The nanobody covered a mostly loop-and-strand surface of the RlpA-like lipoprotein from Orchesella cincta, where exposed aromatic rings and prolines lay among glycine-rich turns.

Target sequence: MKPILLTAFVLTISIAAVHGETGECSWYGAEGEIPQGWPTACGEGFDRFAMKAAHKTLPCGTKIRVRNLDNGKTVEVTINDRGPFTPGRIVDLTYEAFGYVEDRDRGRFPCDYEIL

Starting nanobody: EVQLVESGGGLVQPGGSLRLSCAASGFTVSDYVMAWFRQAPGKEREGVSGINSGYDSTYYADSVKGRFTISSDNAKNTVYLQMNSLRPEDTAVYYCARDGGATGGRGDLYGYDYWGKGTLVTVSS

Co-folded model of the target and the binder:
Amino acid sequence: MKPILLTAFVLTISIAAVHGETGECSWYGAEGEIPQGWPTACGEGFDRFAMKAAHKTLPCGTKIRVRNLDNGKTVEVTINDRGPFTPGRIVDLTYEAFGYVEDRDRGRFPCDYEIL
Amino acid sequence: EVQLVESGGGLVQPGGSLRLSCAASGFTVSDYVMAWFRQAPGKEREGVSGINSGYDSTYYADSVKGRFTISSDNAKNTVYLQMNSLRPEDTAVYYCARDGGATGGRGDLYGYDYWGKGTLVTVSS
Repeated sequence: MKPILLTAFVLTISIAAVHGETGECSWYGAEGEIPQGWPTACGEGFDRFAMKAAHKTLPCGTKIRVRNLDNGKTVEVTINDRGPFTPGRIVDLTYEAFGYVEDRDRGRFPCDYEIL
Repeated sequence: EVQLVESGGGLVQPGGSLRLSCAASGFTVSDYVMAWFRQAPGKEREGVSGINSGYDSTYYADSVKGRFTISSDNAKNTVYLQMNSLRPEDTAVYYCARDGGATGGRGDLYGYDYWGKGTLVTVSS
């Protein structure tokens, strides 16, 4: 039995703070903005109701937990697209995902994320 | 230098066919979402079809489904739009565009960062 190696591996996962960057989060996929099923950069069909997000560099399929720094609410999304387009923005959430953590009329909020 | 050069436009009778080509240079088309847009006189530019050839995914606007086919020849770094059963309402300037690495940018045309000059398609009897 290799208890020291397995214990160290588990502790490394538990201790390793998975820090994403800090910036602004926004949303995309308002009704009529992007056709449902339009190709994403990760080869999926866009779905404004899916728990998905765009990121400039994280691998396709990466799961992240986004935190709204103004209210502390979080949402978990999977990266399936590339972007954002605006300087200072780090994550574009789908219409659905954004609504879990902020009023869509606000358009953006200060955020960070952790890689899961 | 990124360049997109469209060709294959022209005058065609209703029910006819045309094949548009978009020759790309300065990047690899299979790394991006590539798309065809069109703009008829006095109208907003609209998306016609898109392709992510790296994942074999495609999209067609409802107005062209079953008549238009998007494809790519990645060895030639070229995207095509086969347009069949053409109608007068298909008359427009057709543009090839490259997605800048994201779809759905707010306040722009799906976040496309490079555009060709366009090729005119006229469908008239």

Every structure and outcome here came from computation, with a model's assessment of the interface standing in for an experiment. Numbering runs sequentially along each chain, without an antibody scheme. Each candidate was made from and compared with the reference, the best design up to then.

## Candidate 1: positions 57 and 103

Ser57Gln with Thr103Asn left predicted binding essentially unchanged, so the starting design remained the reference. In CDR2, Ser57 had touched target Gly43. The longer glutamine also reached Pro39 and Glu44, hydrogen bonding to the latter's backbone, while CDR3 position 103 lost a faint contact with target Phe85. The extra contacts brought no net benefit.

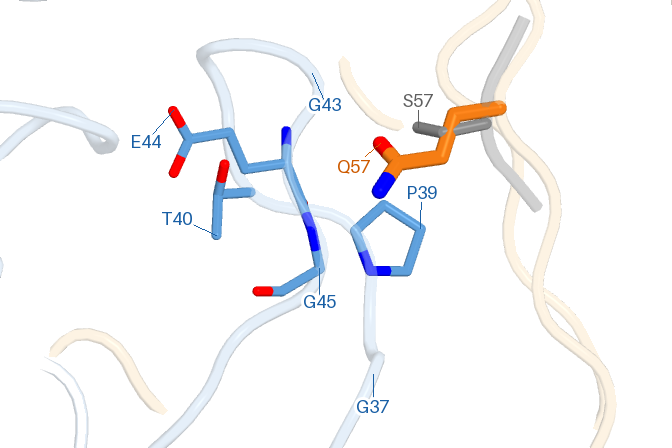
Ser57Gln near target Pro39, Gly43 and Glu44, with the old side chain gray, the new one orange and target residues blue. The close-ups each come from a single predicted structure, whose polar contacts are dashed; the text follows the consensus of the predictions, so the two can differ.

## Candidate 2: positions 33 and 35

Val33Leu with Ala35Met sharply decreased predicted affinity. These CDR1 residues had rested against target Pro39 and Trp38, respectively, and the mutant could not be placed reliably. Both replacements were hydrophobic but larger, so crowding was a plausible cause.

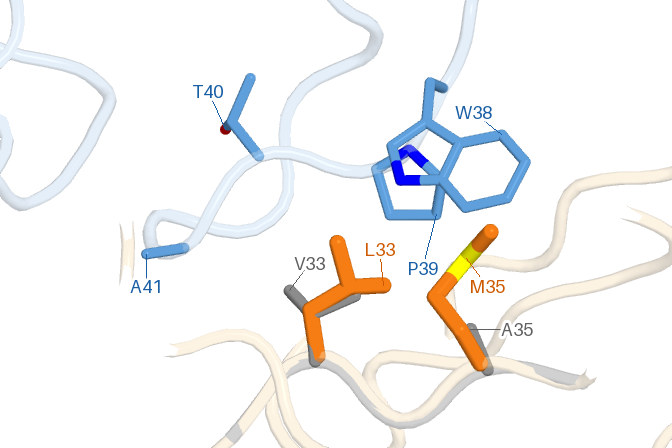
Val33Leu and Ala35Met overlaid on the reference pose, beside target Trp38 and Pro39.

## Candidate 3: positions 35 and 59

With Ala35Ile and Tyr59Trp, predicted binding was greatly reduced. Tyr59 in CDR2 had spanned target Pro35, Gly37, Trp38 and Pro39, while Ala35 met that same tryptophan. No dependable complex emerged, perhaps because the ridge formed by these target residues left little room for added bulk.

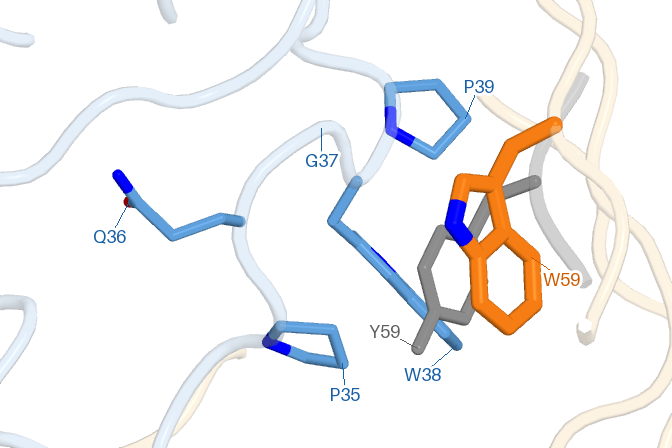
Tyr59Trp beside target Pro35, Gly37, Trp38 and Pro39.

## Candidate 4: position 55

Tyr55Trp alone lowered predicted affinity. The CDR2 tyrosine had lain against target Cys42 and Gly43, and with tryptophan the binding mode became uncertain. Glycine exposes backbone on which a flat ring can rest, but aromatic character alone was apparently not enough.

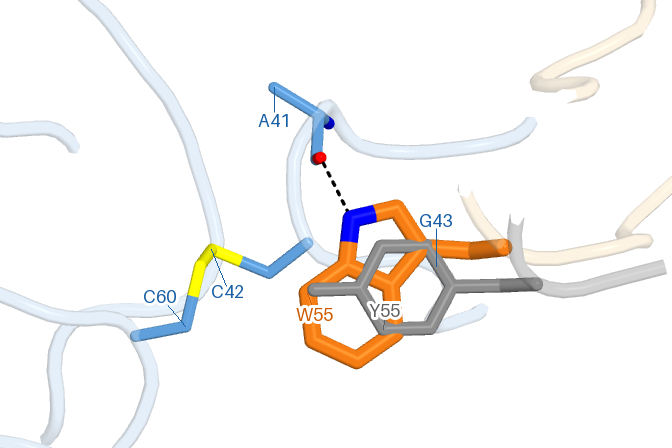
Tyr55Trp near target Cys42 and Gly43.

## Candidate 5: position 100

Gly100Leu increased predicted affinity and became the reference. The CDR3 glycine had made no consistent contact, whereas leucine settled against target Phe85, probably burying some of the ring's nonpolar surface. Binder Asp99 also took over a hydrogen bond to target Trp38 from binder Tyr112, which now leaned against that residue.

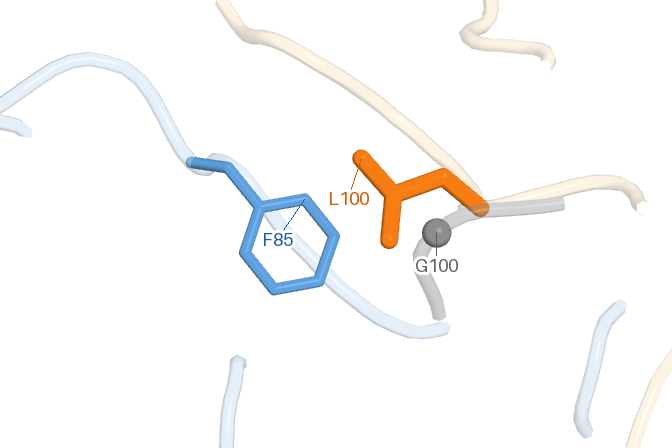
Gly100Leu beside target Phe85.

## Candidate 6: positions 55 and 59

Predicted affinity was much lower with Tyr55Ser and Tyr59Ile. The pair removed the rings covering target Cys42 and Gly43 and the Pro35 to Pro39 ridge, and no trustworthy pose remained. Neither a small polar group nor a branched aliphatic one offers tyrosine's broad face.

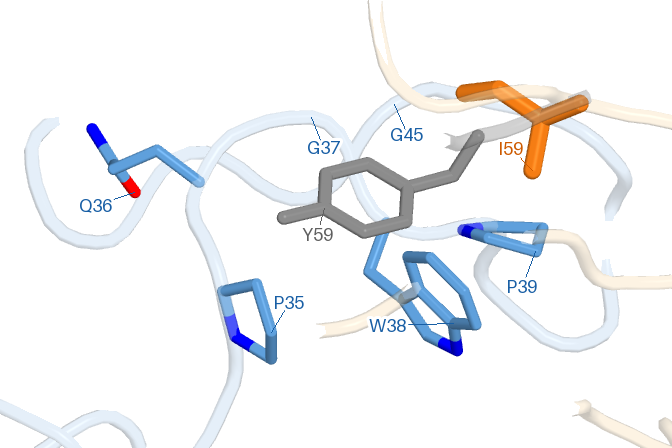
Tyr59Ile near target Pro35, Trp38 and Pro39.

## Candidate 7: positions 35 and 50

Ala35Tyr with Gly50Ile strongly reduced predicted binding. Ala35 had contacted target Trp38, and Gly50 in CDR2 had only grazed Trp38 and Pro39. The model found no convincing arrangement, suggesting that these small residues provided clearance for the target's tryptophan.

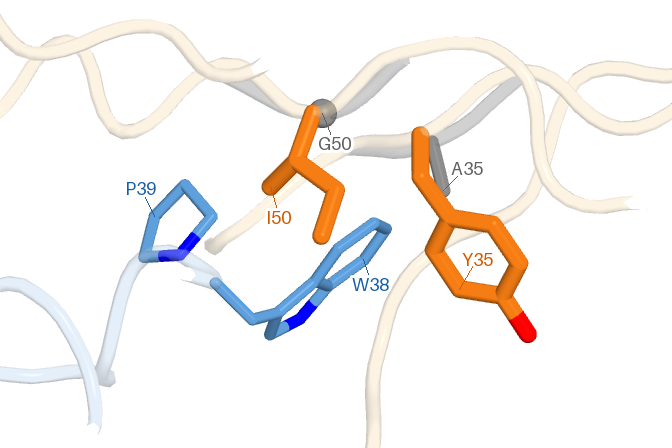
Ala35Tyr and Gly50Ile overlaid on the reference pose, near target Trp38 and Pro39.

## Candidate 8: positions 33 and 59

Val33Gln and Tyr59Val together caused a large decrease in predicted affinity. Both original residues had contacted target Trp38 and Pro39, and the mutant's placement was unreliable. A polar amide beside those rings, or valine's short reach, could have weakened the nonpolar fit.

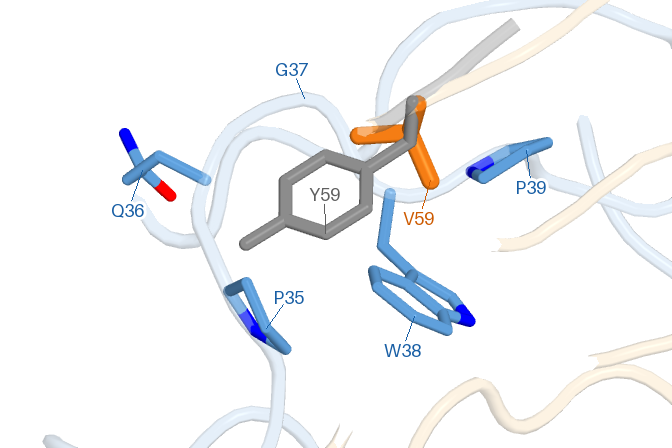
Tyr59Val beside target Pro35, Trp38 and Pro39.

## Candidate 9: positions 101 and 105

For Gly101Ala with Gly105Asn, predicted affinity was far lower. In CDR3, Ala101 made firmer contact with target Arg82, but position 105 traded a backbone hydrogen bond to target Ser26 for glancing contacts with Glu33 and Arg89. Binder Val33 and Asp99 lost their interactions with target Trp38, although Tyr112 regained its hydrogen bond there, and binder Ala102 left target Asp92. These scattered changes suggested a shifted loop.

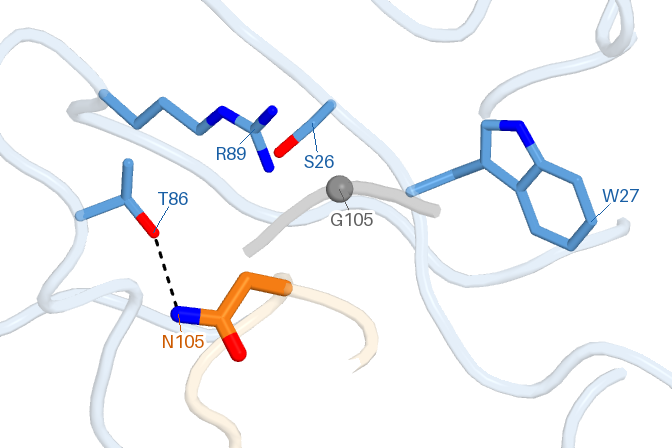
Gly105Asn near target Ser26, Trp27 and Arg89.

## Candidate 10: positions 50 and 52

Gly50Val with Asn52Tyr reduced predicted binding severely. Asn52 in CDR2 had hydrogen bonded to the backbone of target Thr40 and Ala41, and the pair gave no credible complex. Tyrosine probably could not reproduce those short-range bonds, while valine may have crowded target Trp38 and Pro39.

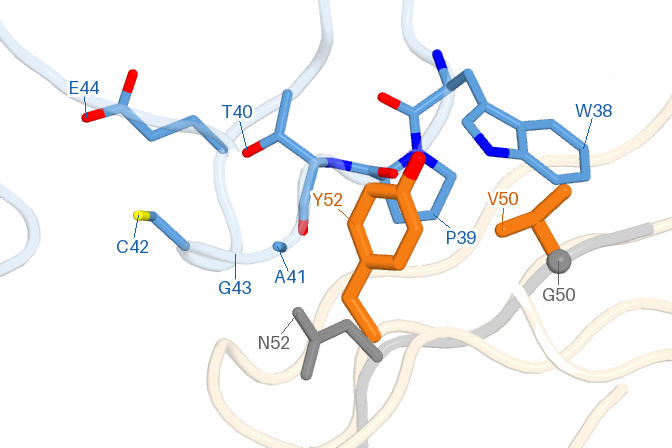
Gly50Val and Asn52Tyr overlaid on the reference pose, along target Trp38 to Glu44.

## Candidate 11: positions 52 and 55

Predicted affinity decreased steeply with Asn52Glu and Tyr55Arg. Two charges replaced neutral groups facing target Thr40 to Gly43, and the pose was left unresolved. Glutamate lacks asparagine's hydrogen bond donor, and flexible arginine may have been a poor substitute for the ring.

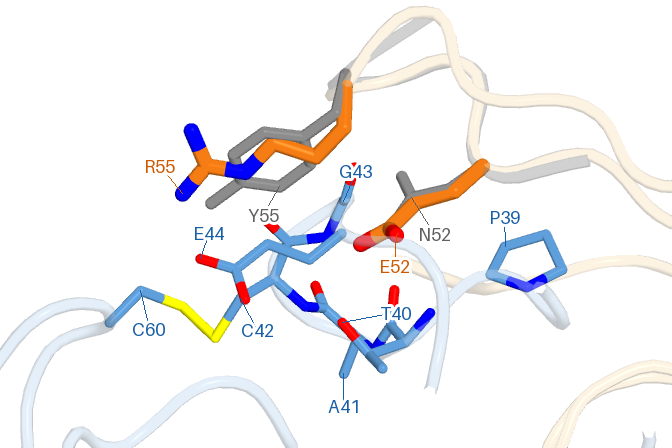
Asn52Glu and Tyr55Arg overlaid on the reference pose, near target Thr40 to Gly43.

## Candidate 12: positions 56, 57 and 106

Asp56Gly, Ser57Asn and Arg106Met improved predicted binding, and all three entered the reference. Asn57 kept the contact with target Gly43, added Pro39 and hydrogen bonded to the Glu44 backbone. Position 56 had no lasting contact before or after, and CDR3 position 106 lost a light touch on target Trp27. Since Gln57 had made similar contacts without a net gain, the new bond did not clearly explain the result.

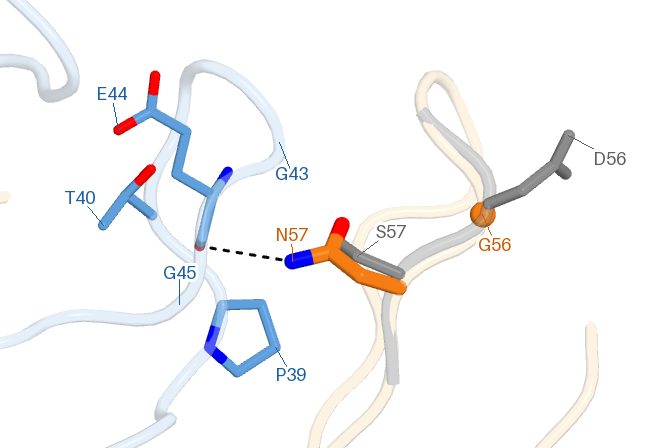
Asp56Gly and Ser57Asn near target Pro39, Gly43 and Glu44.

## Candidate 13: positions 50 and 55

Gly50Arg with Tyr55Ala left predicted affinity much lower. The model could not settle on a complex. Arginine put a long, charged chain into the apparently tight space by target Trp38 and Pro39, while alanine removed the ring over Cys42 and Gly43, and either could have been responsible.

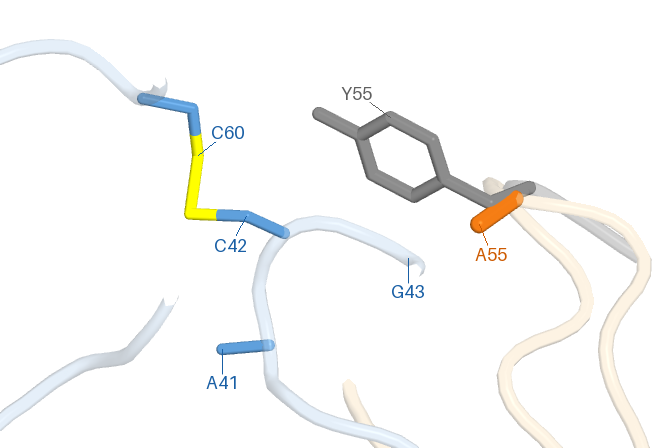
Tyr55Ala overlaid on the reference pose, beside target Cys42 and Gly43.

## Candidate 14: positions 105 and 106

Predicted affinity was higher with Gly105Leu and Met106Arg, which were both carried forward. Gly105 had skimmed target Trp27 and Asp92, whereas leucine met Thr86. Unlike methionine, the restored arginine engaged the target, lying against Trp27 and hydrogen bonding to the Arg104 backbone. Arginine suits tryptophan's electron-rich face, though its contribution was not isolated. Position 105 evidently did not require glycine.

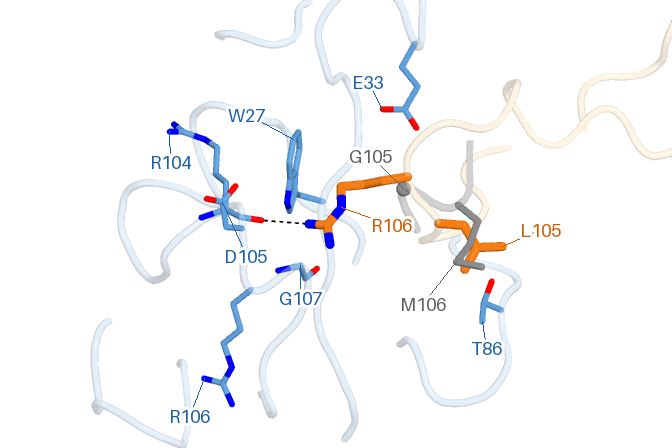
Gly105Leu and Met106Arg near target Trp27, Thr86 and Arg104, with the earlier binder superimposed.

## Candidate 15: positions 33 and 55

Val33Ile with Tyr55Asn greatly decreased predicted affinity, and no reliable pose was found. Isoleucine added just one carbon beside target Trp38 and Pro39, so losing the ring against Cys42 and Gly43 seemed the likelier cause, though the two were not separated.

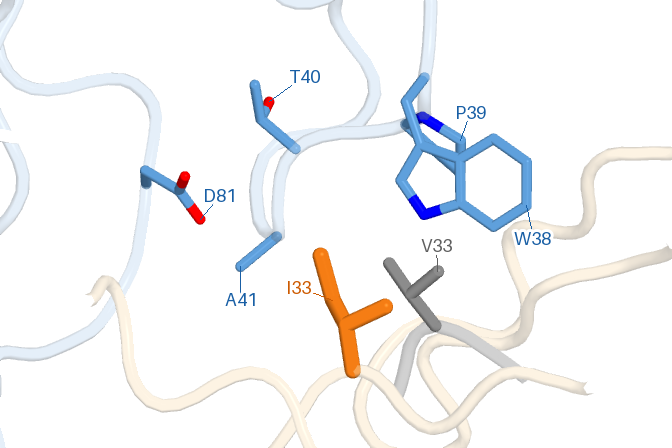
Val33Ile beside target Trp38 and Pro39.

## Candidate 16: positions 31 and 109

With Asp31Thr and Leu109Gly, predicted affinity increased, giving a new reference. Position 31 in CDR1 stayed out of steady contact, and Gly109 in CDR3 only brushed target Glu33 and Ile34, where leucine had made no stable contact. The main gains lay elsewhere: binder Thr103, Arg106 and Gly107 formed hydrogen bonds to the backbone of target Phe85, Asp105 and Ala30, respectively. Glycine's flexibility may have let the loop settle closer.

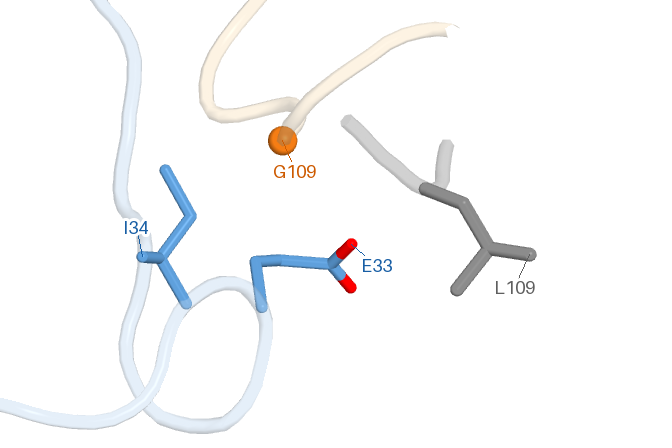
Leu109Gly near target Glu33 and Ile34, with the earlier binder superimposed.

## The overall design and the target's preferences

Candidate 16 was the best design, with a confidently modelled interface and far higher predicted affinity than the start. It carried Asp31Thr, Asp56Gly, Ser57Asn, Gly100Leu, Gly105Leu and Leu109Gly.

Final nanobody: EVQLVESGGGLVQPGGSLRLSCAASGFTVSTYVMAWFRQAPGKEREGVSGINSGYGNTYYADSVKGRFTISSDNAKNTVYLQMNSLRPEDTAVYYCARDLGATGLRGDGYGYDYWGKGTLVTVSS

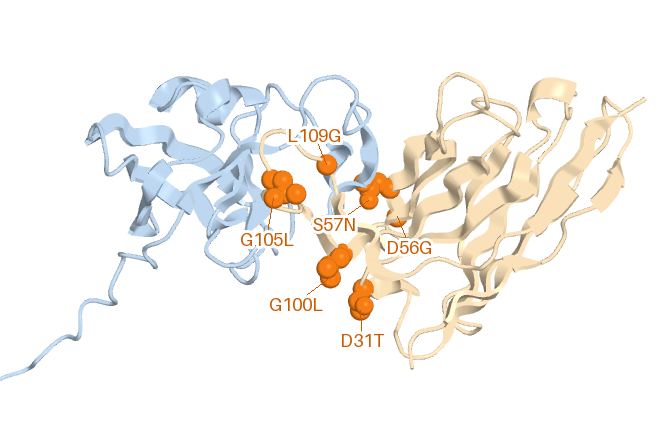
The final complex, with the target pale blue, the binder pale orange and side chains differing from the start as orange spheres.

The predictions favored preserving the fit around target Trp38 and Pro39: small binder residues at 35 and 50, valine at 33, and tyrosines at 59 and 110. Along target Thr40 to Glu44, they favored Asn52 for backbone hydrogen bonds and Tyr55 for its flat ring, with an amide accommodated at 57. Most of this evidence came from paired mutations, so the individual preferences remained inferences.

CDR3 offered more room for improvement. Leucine at 100 against target Phe85 was the only isolated gain, and the best design combined it with Arg106 against target Trp27 and a glycine at 109. Binder residues 102 to 104, 107 and 108 bonded through their backbones to the target around Ser26 to Ala30 and Arg82 to Asp92. The predictions argued against adding bulk near target Trp38, replacing either CDR2 contact tyrosine, exchanging Asn52 for a large or charged residue, or disturbing the CDR3 backbone's fit.